Q: The target is a Clostridium FAD/NAD oxidoreductase: MSYKIFGKKKLMDEVYLIDIEAPDIVKTAKIGLFIIVKNNNEDNDISLEIIDYNKERKIITVVLQRIKDNIKKLELLKEGDFIFDIMGPFRVPYVKY

The starting nanobody is: EVQLVESGGGLVQPGRSLTLSCAASGFTFSYALMGWYRQAPGKQRELVALISDLGTSYADSVKGRFTISRDNAKNSIYLQMNSLRPEDTALYYCAKLVALRRGRFPDLEVYWGQGTQVTVSS

The predicted pose of the binder on its target:
């Protein structure tokens, strides 16, 4: 399944607010839960925190926050781009450093 | 109602340290996205430190010198400011950052307190 970036706002260097169209995840989303953004080459799964969601619009809002080099290519994505795969929501962060 | 009360500002000499405190109420603190903004005279308010459940982030101008922390038992966040410089002189605001539910683009509504003044005299 493809996940479209619906909007992006820079909060500060290396920190962004991102709206993602995620019909499957939004069904059980709650503020404070986490998603994992999957990378095709397996070296950069990225954990992101859900800070808002809208079930009617099927959008989750997440904070994209660089901790070490966790958000490399994801940081470069723009509105209208797609994220390969997303898992979640989860109660705990699955963070790879 | 969101209420944020900053304290700990003052006049200090360059190279010294200060700790700012922010007591928060009126919202679920444990999952709140929070930070510190500052505003120098004649400049726009800027986000200098952010804390989420995943970690902390800093503006380049303060990285390595400032540390944000959170105490959920006290509903408080703190800003430890070390190696202070005259350019750190500003009114410092505790902030709660809330995603704005409108339109086609993500945005923020920011709730802040009255601020606490930090003056670093050269």
């Amino acid at each position: 399944m493809s996940y479209k970036i619906f909007g992006k706002k820079k909060l500060m260097d290396e920190v962004y607010l991102i709206d993602i169209e995620a019909p499957d995840i939004v069904k059980t989303a709650k503020i404070g839960l986490f998603i994992i953004v999957k990378n095709n080459n397996e070296d950069n799964d990225i954990s992101l925190e859900i800070i808002d969601y809208n079930k009617e619009r099927k959008i989750i809002t997440v904070v994209l926050q660089r901790i070490k080099d966790n958000i490399k290519k994801l940081e470069l994505l723009k509105e209208g781009d797609f994220i390969f795969d997303i898992m979640g929501p989860f109660r705990v962060p699955y963070v790879k450093y | 109602e969101v209420q944020l009360v900053e304290s700990g500002g003052g006049l200090v000499q360059p190279g010294r340290s200060l700790t700012l405190s922010c007591a928060a109420s009126g919202f679920t603190f444990s999952y709140a996205l929070m930070g510190w903004y500052r505003q120098a005279p004649g400049k726009q308010r800027e986000l200098v430190a952010l804390i989420s459940d995943l970690g902390t982030s800093y503006a380049d101008s303060v990285k390595g010198r400032f540390t944000i922390s959170r105490d959920n038992a006290k509903n408080s966040i703190y800003l430890q400011m070390n190696s202070l410089r005259p350019e750190d002189t500003a009114l410092y605001y505790c902030a709660k950052l809330v995603a704005l539910r409108r339109g086609r683009f993500p945005d923020l509504e920011v709730y802040w307190g009255q601020g606490t003044q930090v003056t670093v005299s050269s």

Where do they meet?

A: Mostly along the target's strands, where greasy residues such as L11, L17 and F34 lie among polar ones such as K9, D19 and Q65. The nanobody mainly uses CDR2 and CDR3. All structures and outcomes here are computed, and none has been checked by experiment. Numbering runs sequentially along each chain, without an antibody scheme. Each mutant is compared with the reference, the best design so far.

Q: Binder L54, in CDR2, rests against target F34, L48, E49 and P93. What does L54->E do?

A: It underperforms in silico. No reliable pose emerges, but a carboxylate probably suits neither the hydrophobic patch nor nearby E49.

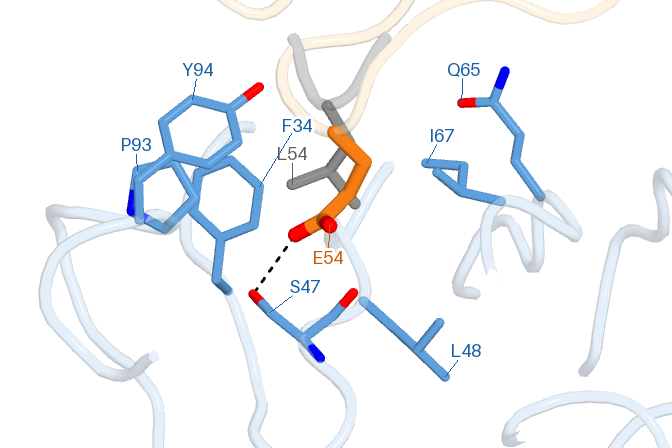
L54->E beside target F34, L48 and P93, with the old side chain gray, the new one orange and target residues blue. Each close-up shows one of several predicted models, with close polar atoms joined by dashes; the description keeps to bonds found in a majority of the models.

Q: S57, also in CDR2, lies against target Q65 and hydrogen-bonds to it. What about S57->T?

A: This mutant scores below the reference. Its placement is too uncertain to read contacts from, so crowding by the added methyl is only a guess.

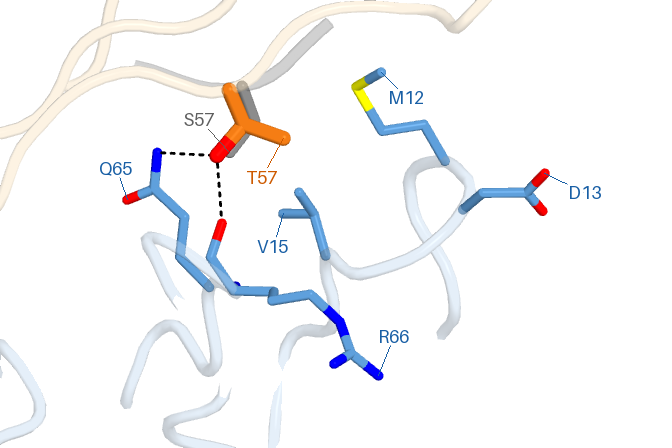
S57->T near target M12, V15 and Q65.

Q: In CDR3, L108 touches target L11 and L17. How does L108->V fare?

A: It comes out ahead in the prediction and becomes the reference. Valine keeps only L11, while binder R101 moves its salt bridge from target D52 to D19, approaching target R57. The shorter side chain may let the loop settle differently.

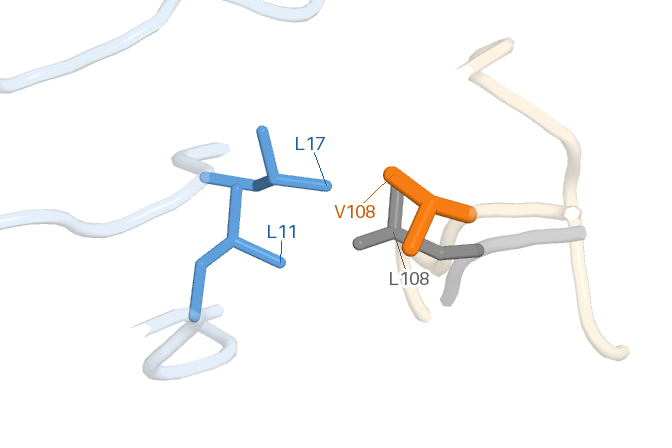
L108->V with target L11 and L17.

Q: CDR3's P106 sits against target G7, K8, L17 and D19, and V108 against target L11. What if P106->H accompanies V108->L?

A: Computed binding goes down. Histidine merely grazes D19, while leucine meets target K9 and L11. Losing proline's fit plausibly hurts, but the pair also undoes a favorable replacement, so the blame cannot be divided.

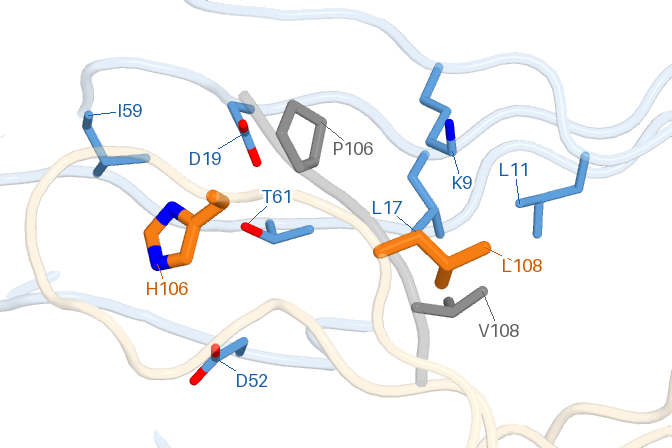
P106->H and V108->L among target K9, L11, L17 and D19.

Q: CDR1's L33 skims target I51 and V63, and CDR2's S52 hydrogen-bonds to target Q65. What about L33->M with S52->T?

A: The pair outperforms the reference in silico, and both are carried forward. Methionine stays as peripheral as leucine, and binder Y31 leaves target G32. Threonine keeps the hydrogen bond and also nestles against Q65, a possible source of the gain, though this mutant alone cannot establish that.

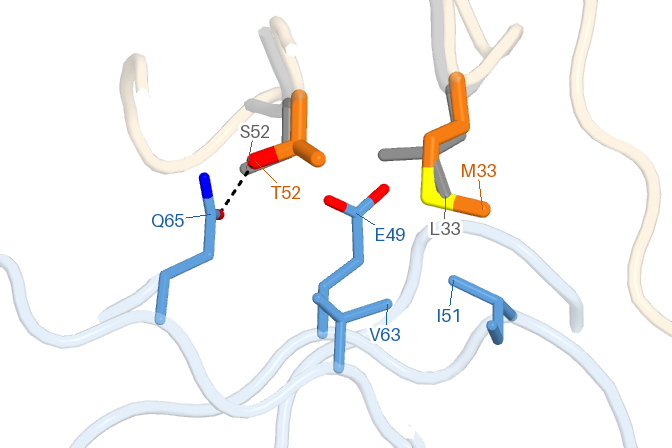
S52->T and L33->M near target I51, V63 and Q65.

Q: With binder T52 now bonded to target Q65 and leaning on it, what does T52->Y do?

A: It scores far below the reference. Tyrosine still bonds to Q65 and reaches target V63, but binder S57 loses its hydrogen bond to Q65, and binder D60 its backbone bond to target D13. The bulky ring probably displaces the neighboring interface.

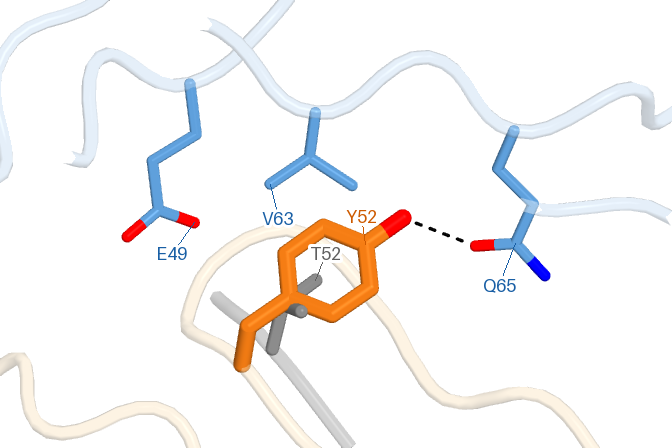
T52->Y with target E49, V63 and Q65.

Q: Suppose that same Q65 partner changes by T52->N, together with A99->R in CDR3, where alanine touches target I51 and D52?

A: The mutant comes out behind in the prediction. Asparagine retains the bond to Q65 without threonine's snug contact. Arginine hydrogen-bonds to target T61 and forms a salt bridge with target D19, which binder R101 loses, but sits near positive target R57. Either replacement could be responsible.

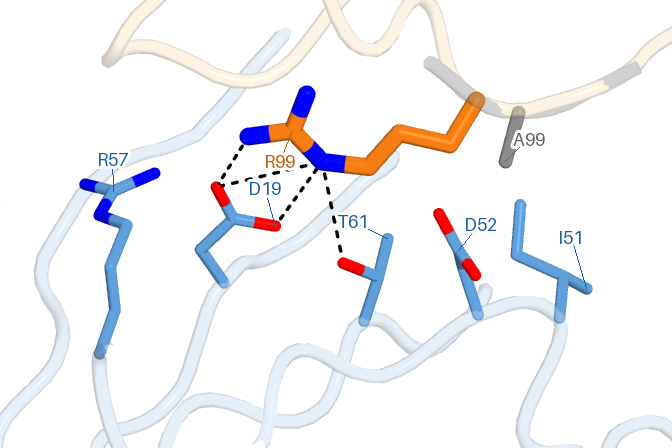
A99->R among target D19, D52, R57 and T61.

Q: CDR2's D53 contacts target F34 and E49, with a backbone hydrogen bond to the latter. What happens with D53->A?

A: Computed binding goes up, making this the reference. Alanine keeps F34 and gives up E49, while binder L50 gains target M12 and binder L97 gains target L11. Removing an acid from beside another acid likely outweighs the lost bond.

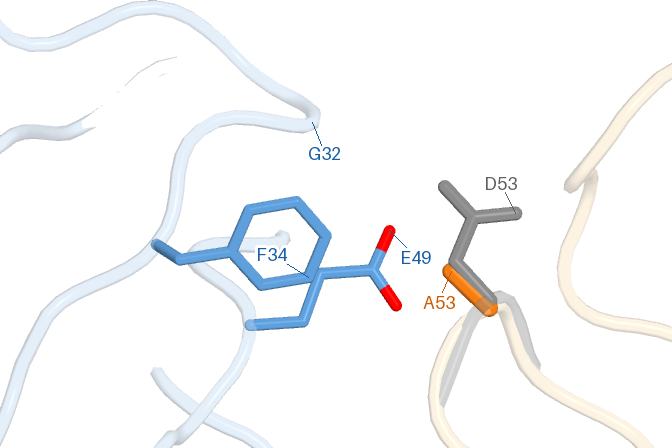
D53->A beside target F34 and E49.

Q: Binder M33 only brushes target I51 and V63. What about going back, with M33->L?

A: It scores about level, so methionine stays. Leucine settles against I51, and close contact with target Q65 shifts from binder T52 to S57. The tie suggests that threonine supplies most of the earlier paired gain.

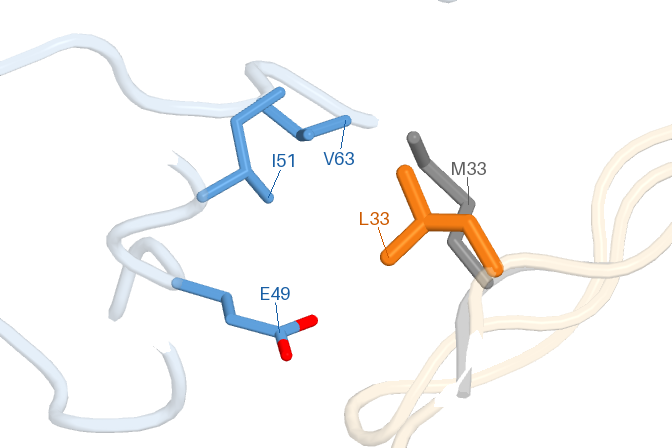
M33->L near target I51 and V63.

Q: T56 in CDR2 makes only glancing contact with target Q65. How does T56->G do?

A: It underperforms in silico. Glycine hardly reaches target Q65 and I67, and binder L50 and L97 lose target M12 and L11, respectively. Threonine may help hold the loop's shape, which flexible glycine would loosen.

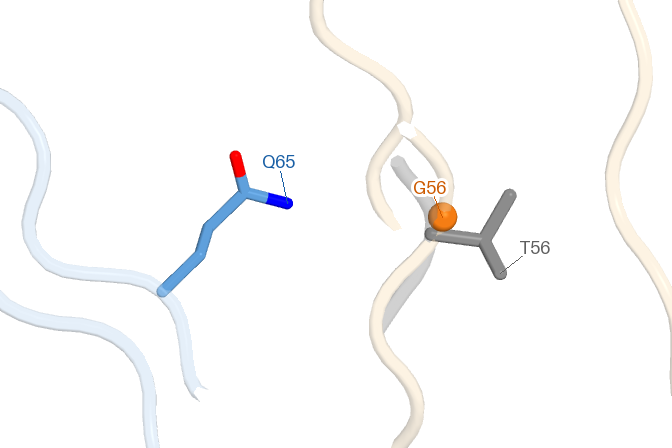
T56->G beside target Q65.

Q: And S57->G, where the binder's serine hydrogen-bonds to target Q65?

A: That comes out far behind in the prediction. Glycine has no hydroxyl for the bond and only skirts target M12 and Q65. Since threonine also falls short, the position seems to need a hydroxyl on a small, unbranched side chain.

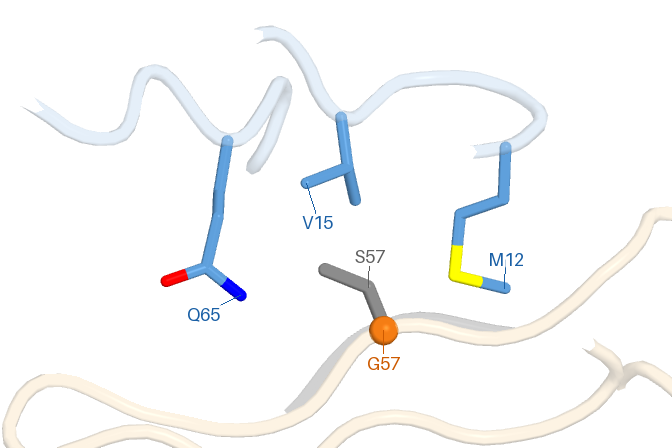
S57->G with target M12, V15 and Q65.

Q: CDR2's L50 lies against target M12 and V15. What does L50->V give?

A: A mutant that scores below the reference. Valine keeps both partners, so its own contacts do not explain the drop. Binder L97 loses target L11, perhaps reflecting a shift around the shorter side chain.

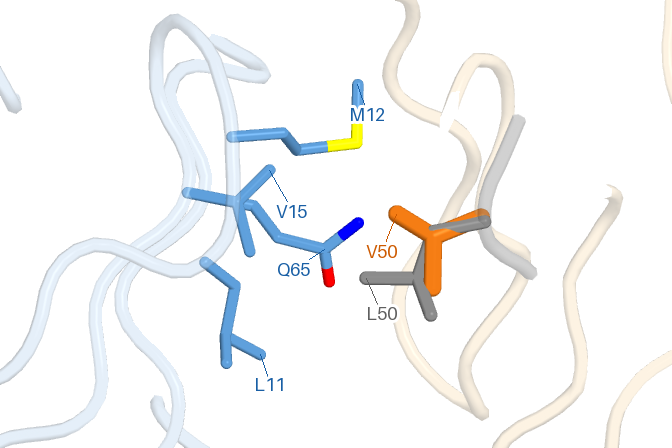
L50->V near target L11, M12 and V15.

Q: Y58 in CDR2 lightly touches target M12 and D13. What about Y58->H?

A: Computed binding is essentially unchanged, and tyrosine stays. Histidine still grazes M12, although binder L50 loses that partner. This edge position apparently accepts either ring.

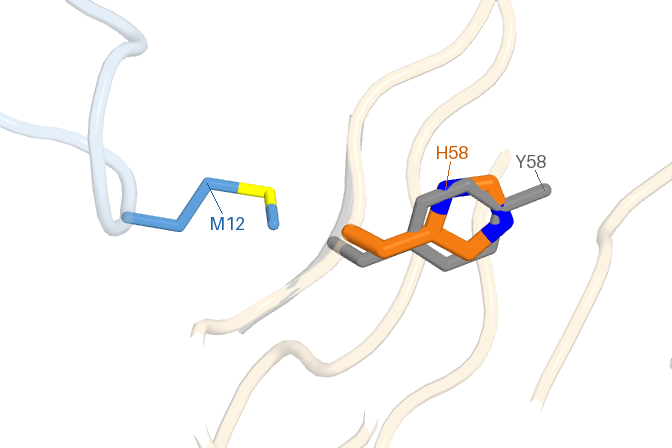
Y58->H beside target M12.

Q: Binder A99 rests on target I51 and D52. How does A99->N compare?

A: It comes out behind in the prediction. Asparagine hydrogen-bonds to D52 but leaves I51, and binder R101 loses its salt bridge to target D19, as in the mutant with arginine here. Larger residues may disturb the arrangement of CDR3.

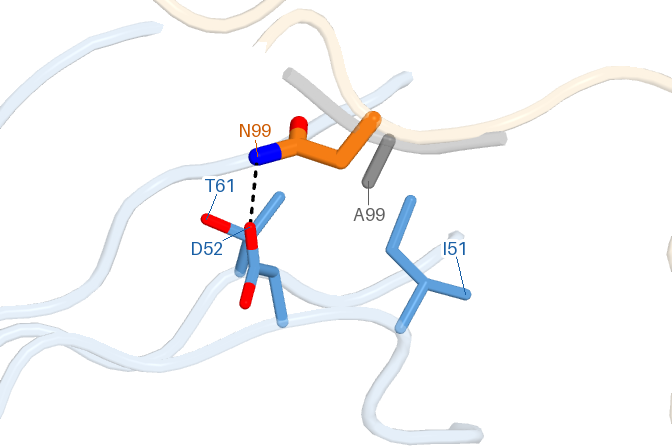
A99->N with target I51, D52 and T61.

Q: Binder L54 now contacts target F34, L48 and P93. What does L54->M do?

A: Computed binding goes down. Methionine keeps F34 and P93 but trades L48 for target S47. Taken with the glutamate result, this suggests the patch prefers leucine's branched shape as well as its hydrophobicity.

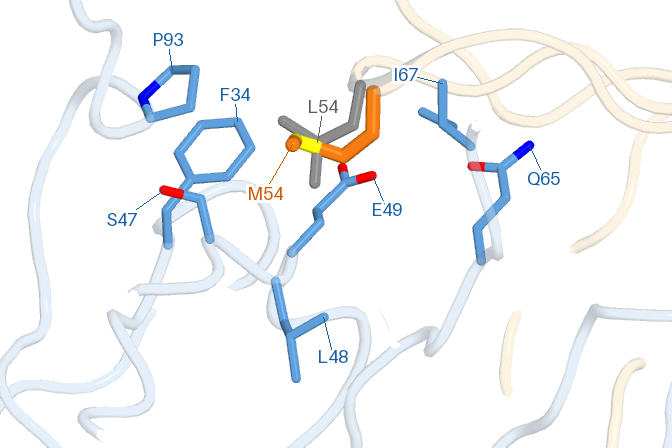
L54->M among target F34, S47, L48 and P93.

Q: What about P106->I, at the binder proline covering target G7, K8, L17 and D19?

A: It underperforms in silico. Isoleucine keeps those partners and adds target K9 and I18, but binder D107 loses its salt bridge to K9. Proline's rigid ring probably sets the loop's shape in a way that extra contact cannot replace.

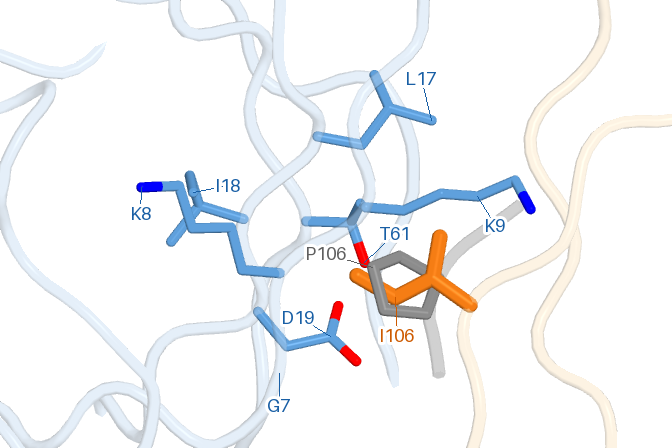
P106->I against target G7, K8, K9, L17 and D19.

Q: Binder T52 bonds to and leans on target Q65, while CDR3's D107 forms a salt bridge with target K9. What about T52->N plus D107->T?

A: Together they score far below the reference. Each new residue offers its partner just a hydrogen bond, and binder L50 loses target M12 and V15. The missing charge pair may be costly, but neither replacement appears alone.

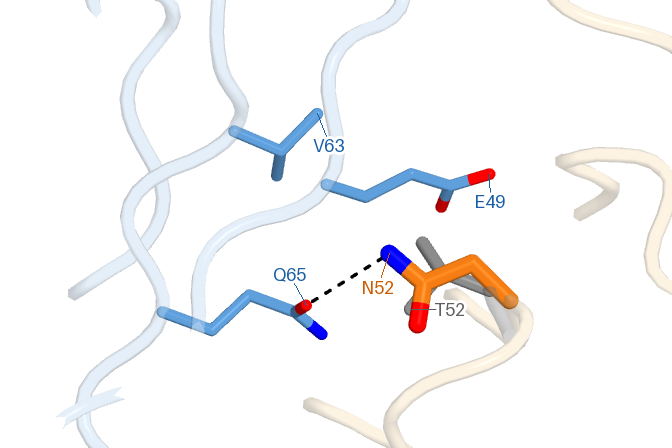
T52->N near target E49, V63 and Q65.

Q: Binder A53 touches target F34, and binder P106 spans target G7, K8, L17 and D19. How do A53->I and P106->V fare together?

A: They come out behind in the prediction. Isoleucine regains target E49, backbone bond included, and valine adds target K9, while binder L50 loses target M12. Losing proline's rigidity would fit the other mutants at 106, though bulk at 53 could also matter.

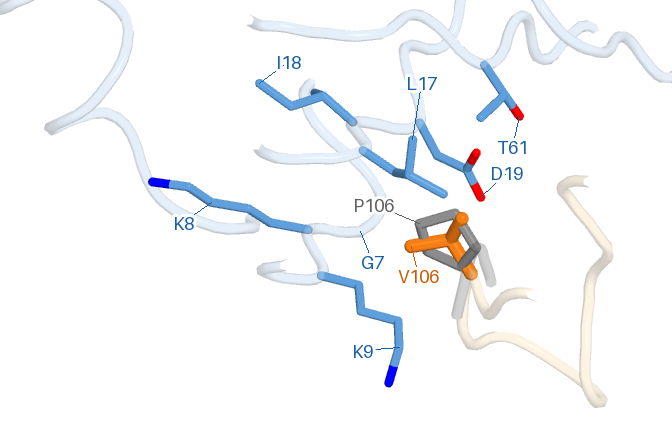
P106->V against target G7, K8, K9, L17 and D19.

Q: Which design ranks highest overall?

A: The one carrying L33->M, S52->T, D53->A and L108->V. It scores far above the start, with a moderately confident predicted interface. Its sequence is: EVQLVESGGGLVQPGRSLTLSCAASGFTFSYAMMGWYRQAPGKQRELVALITALGTSYADSVKGRFTISRDNAKNSIYLQMNSLRPEDTALYYCAKLVALRRGRFPDVEVYWGQGTQVTVSS

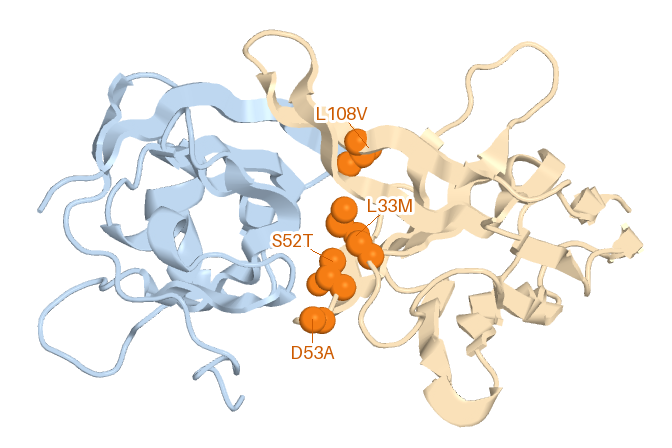
The whole final complex, with the target pale blue, the binder pale orange and side chains that differ from the start as orange spheres.

Q: So what does this target want from a binder?

A: In CDR2, the predictions favor small hydroxyl residues facing target Q65: threonine at 52 and serine at 57. They favor leucine at 54 for target F34, L48 and P93, leucine at 50 for target M12 and V15, and alanine over an acid at 53, near target E49.

In CDR3, they favor alanine at 99, proline at 106 and compact valine at 108, with salt bridges from binder R101 and D107 to target D19 and K9, though neither bridge is probed alone. Framework L47, D60 and K63 also meet the target but are never varied. Binder positions 33 and 58 tolerate the similar residues tried.

The predictions argue against a bulky ring at 52, an acid at 54, glycine at 56 or 57, and larger CDR3 side chains that add contacts at the expense of a neighbor's salt bridge.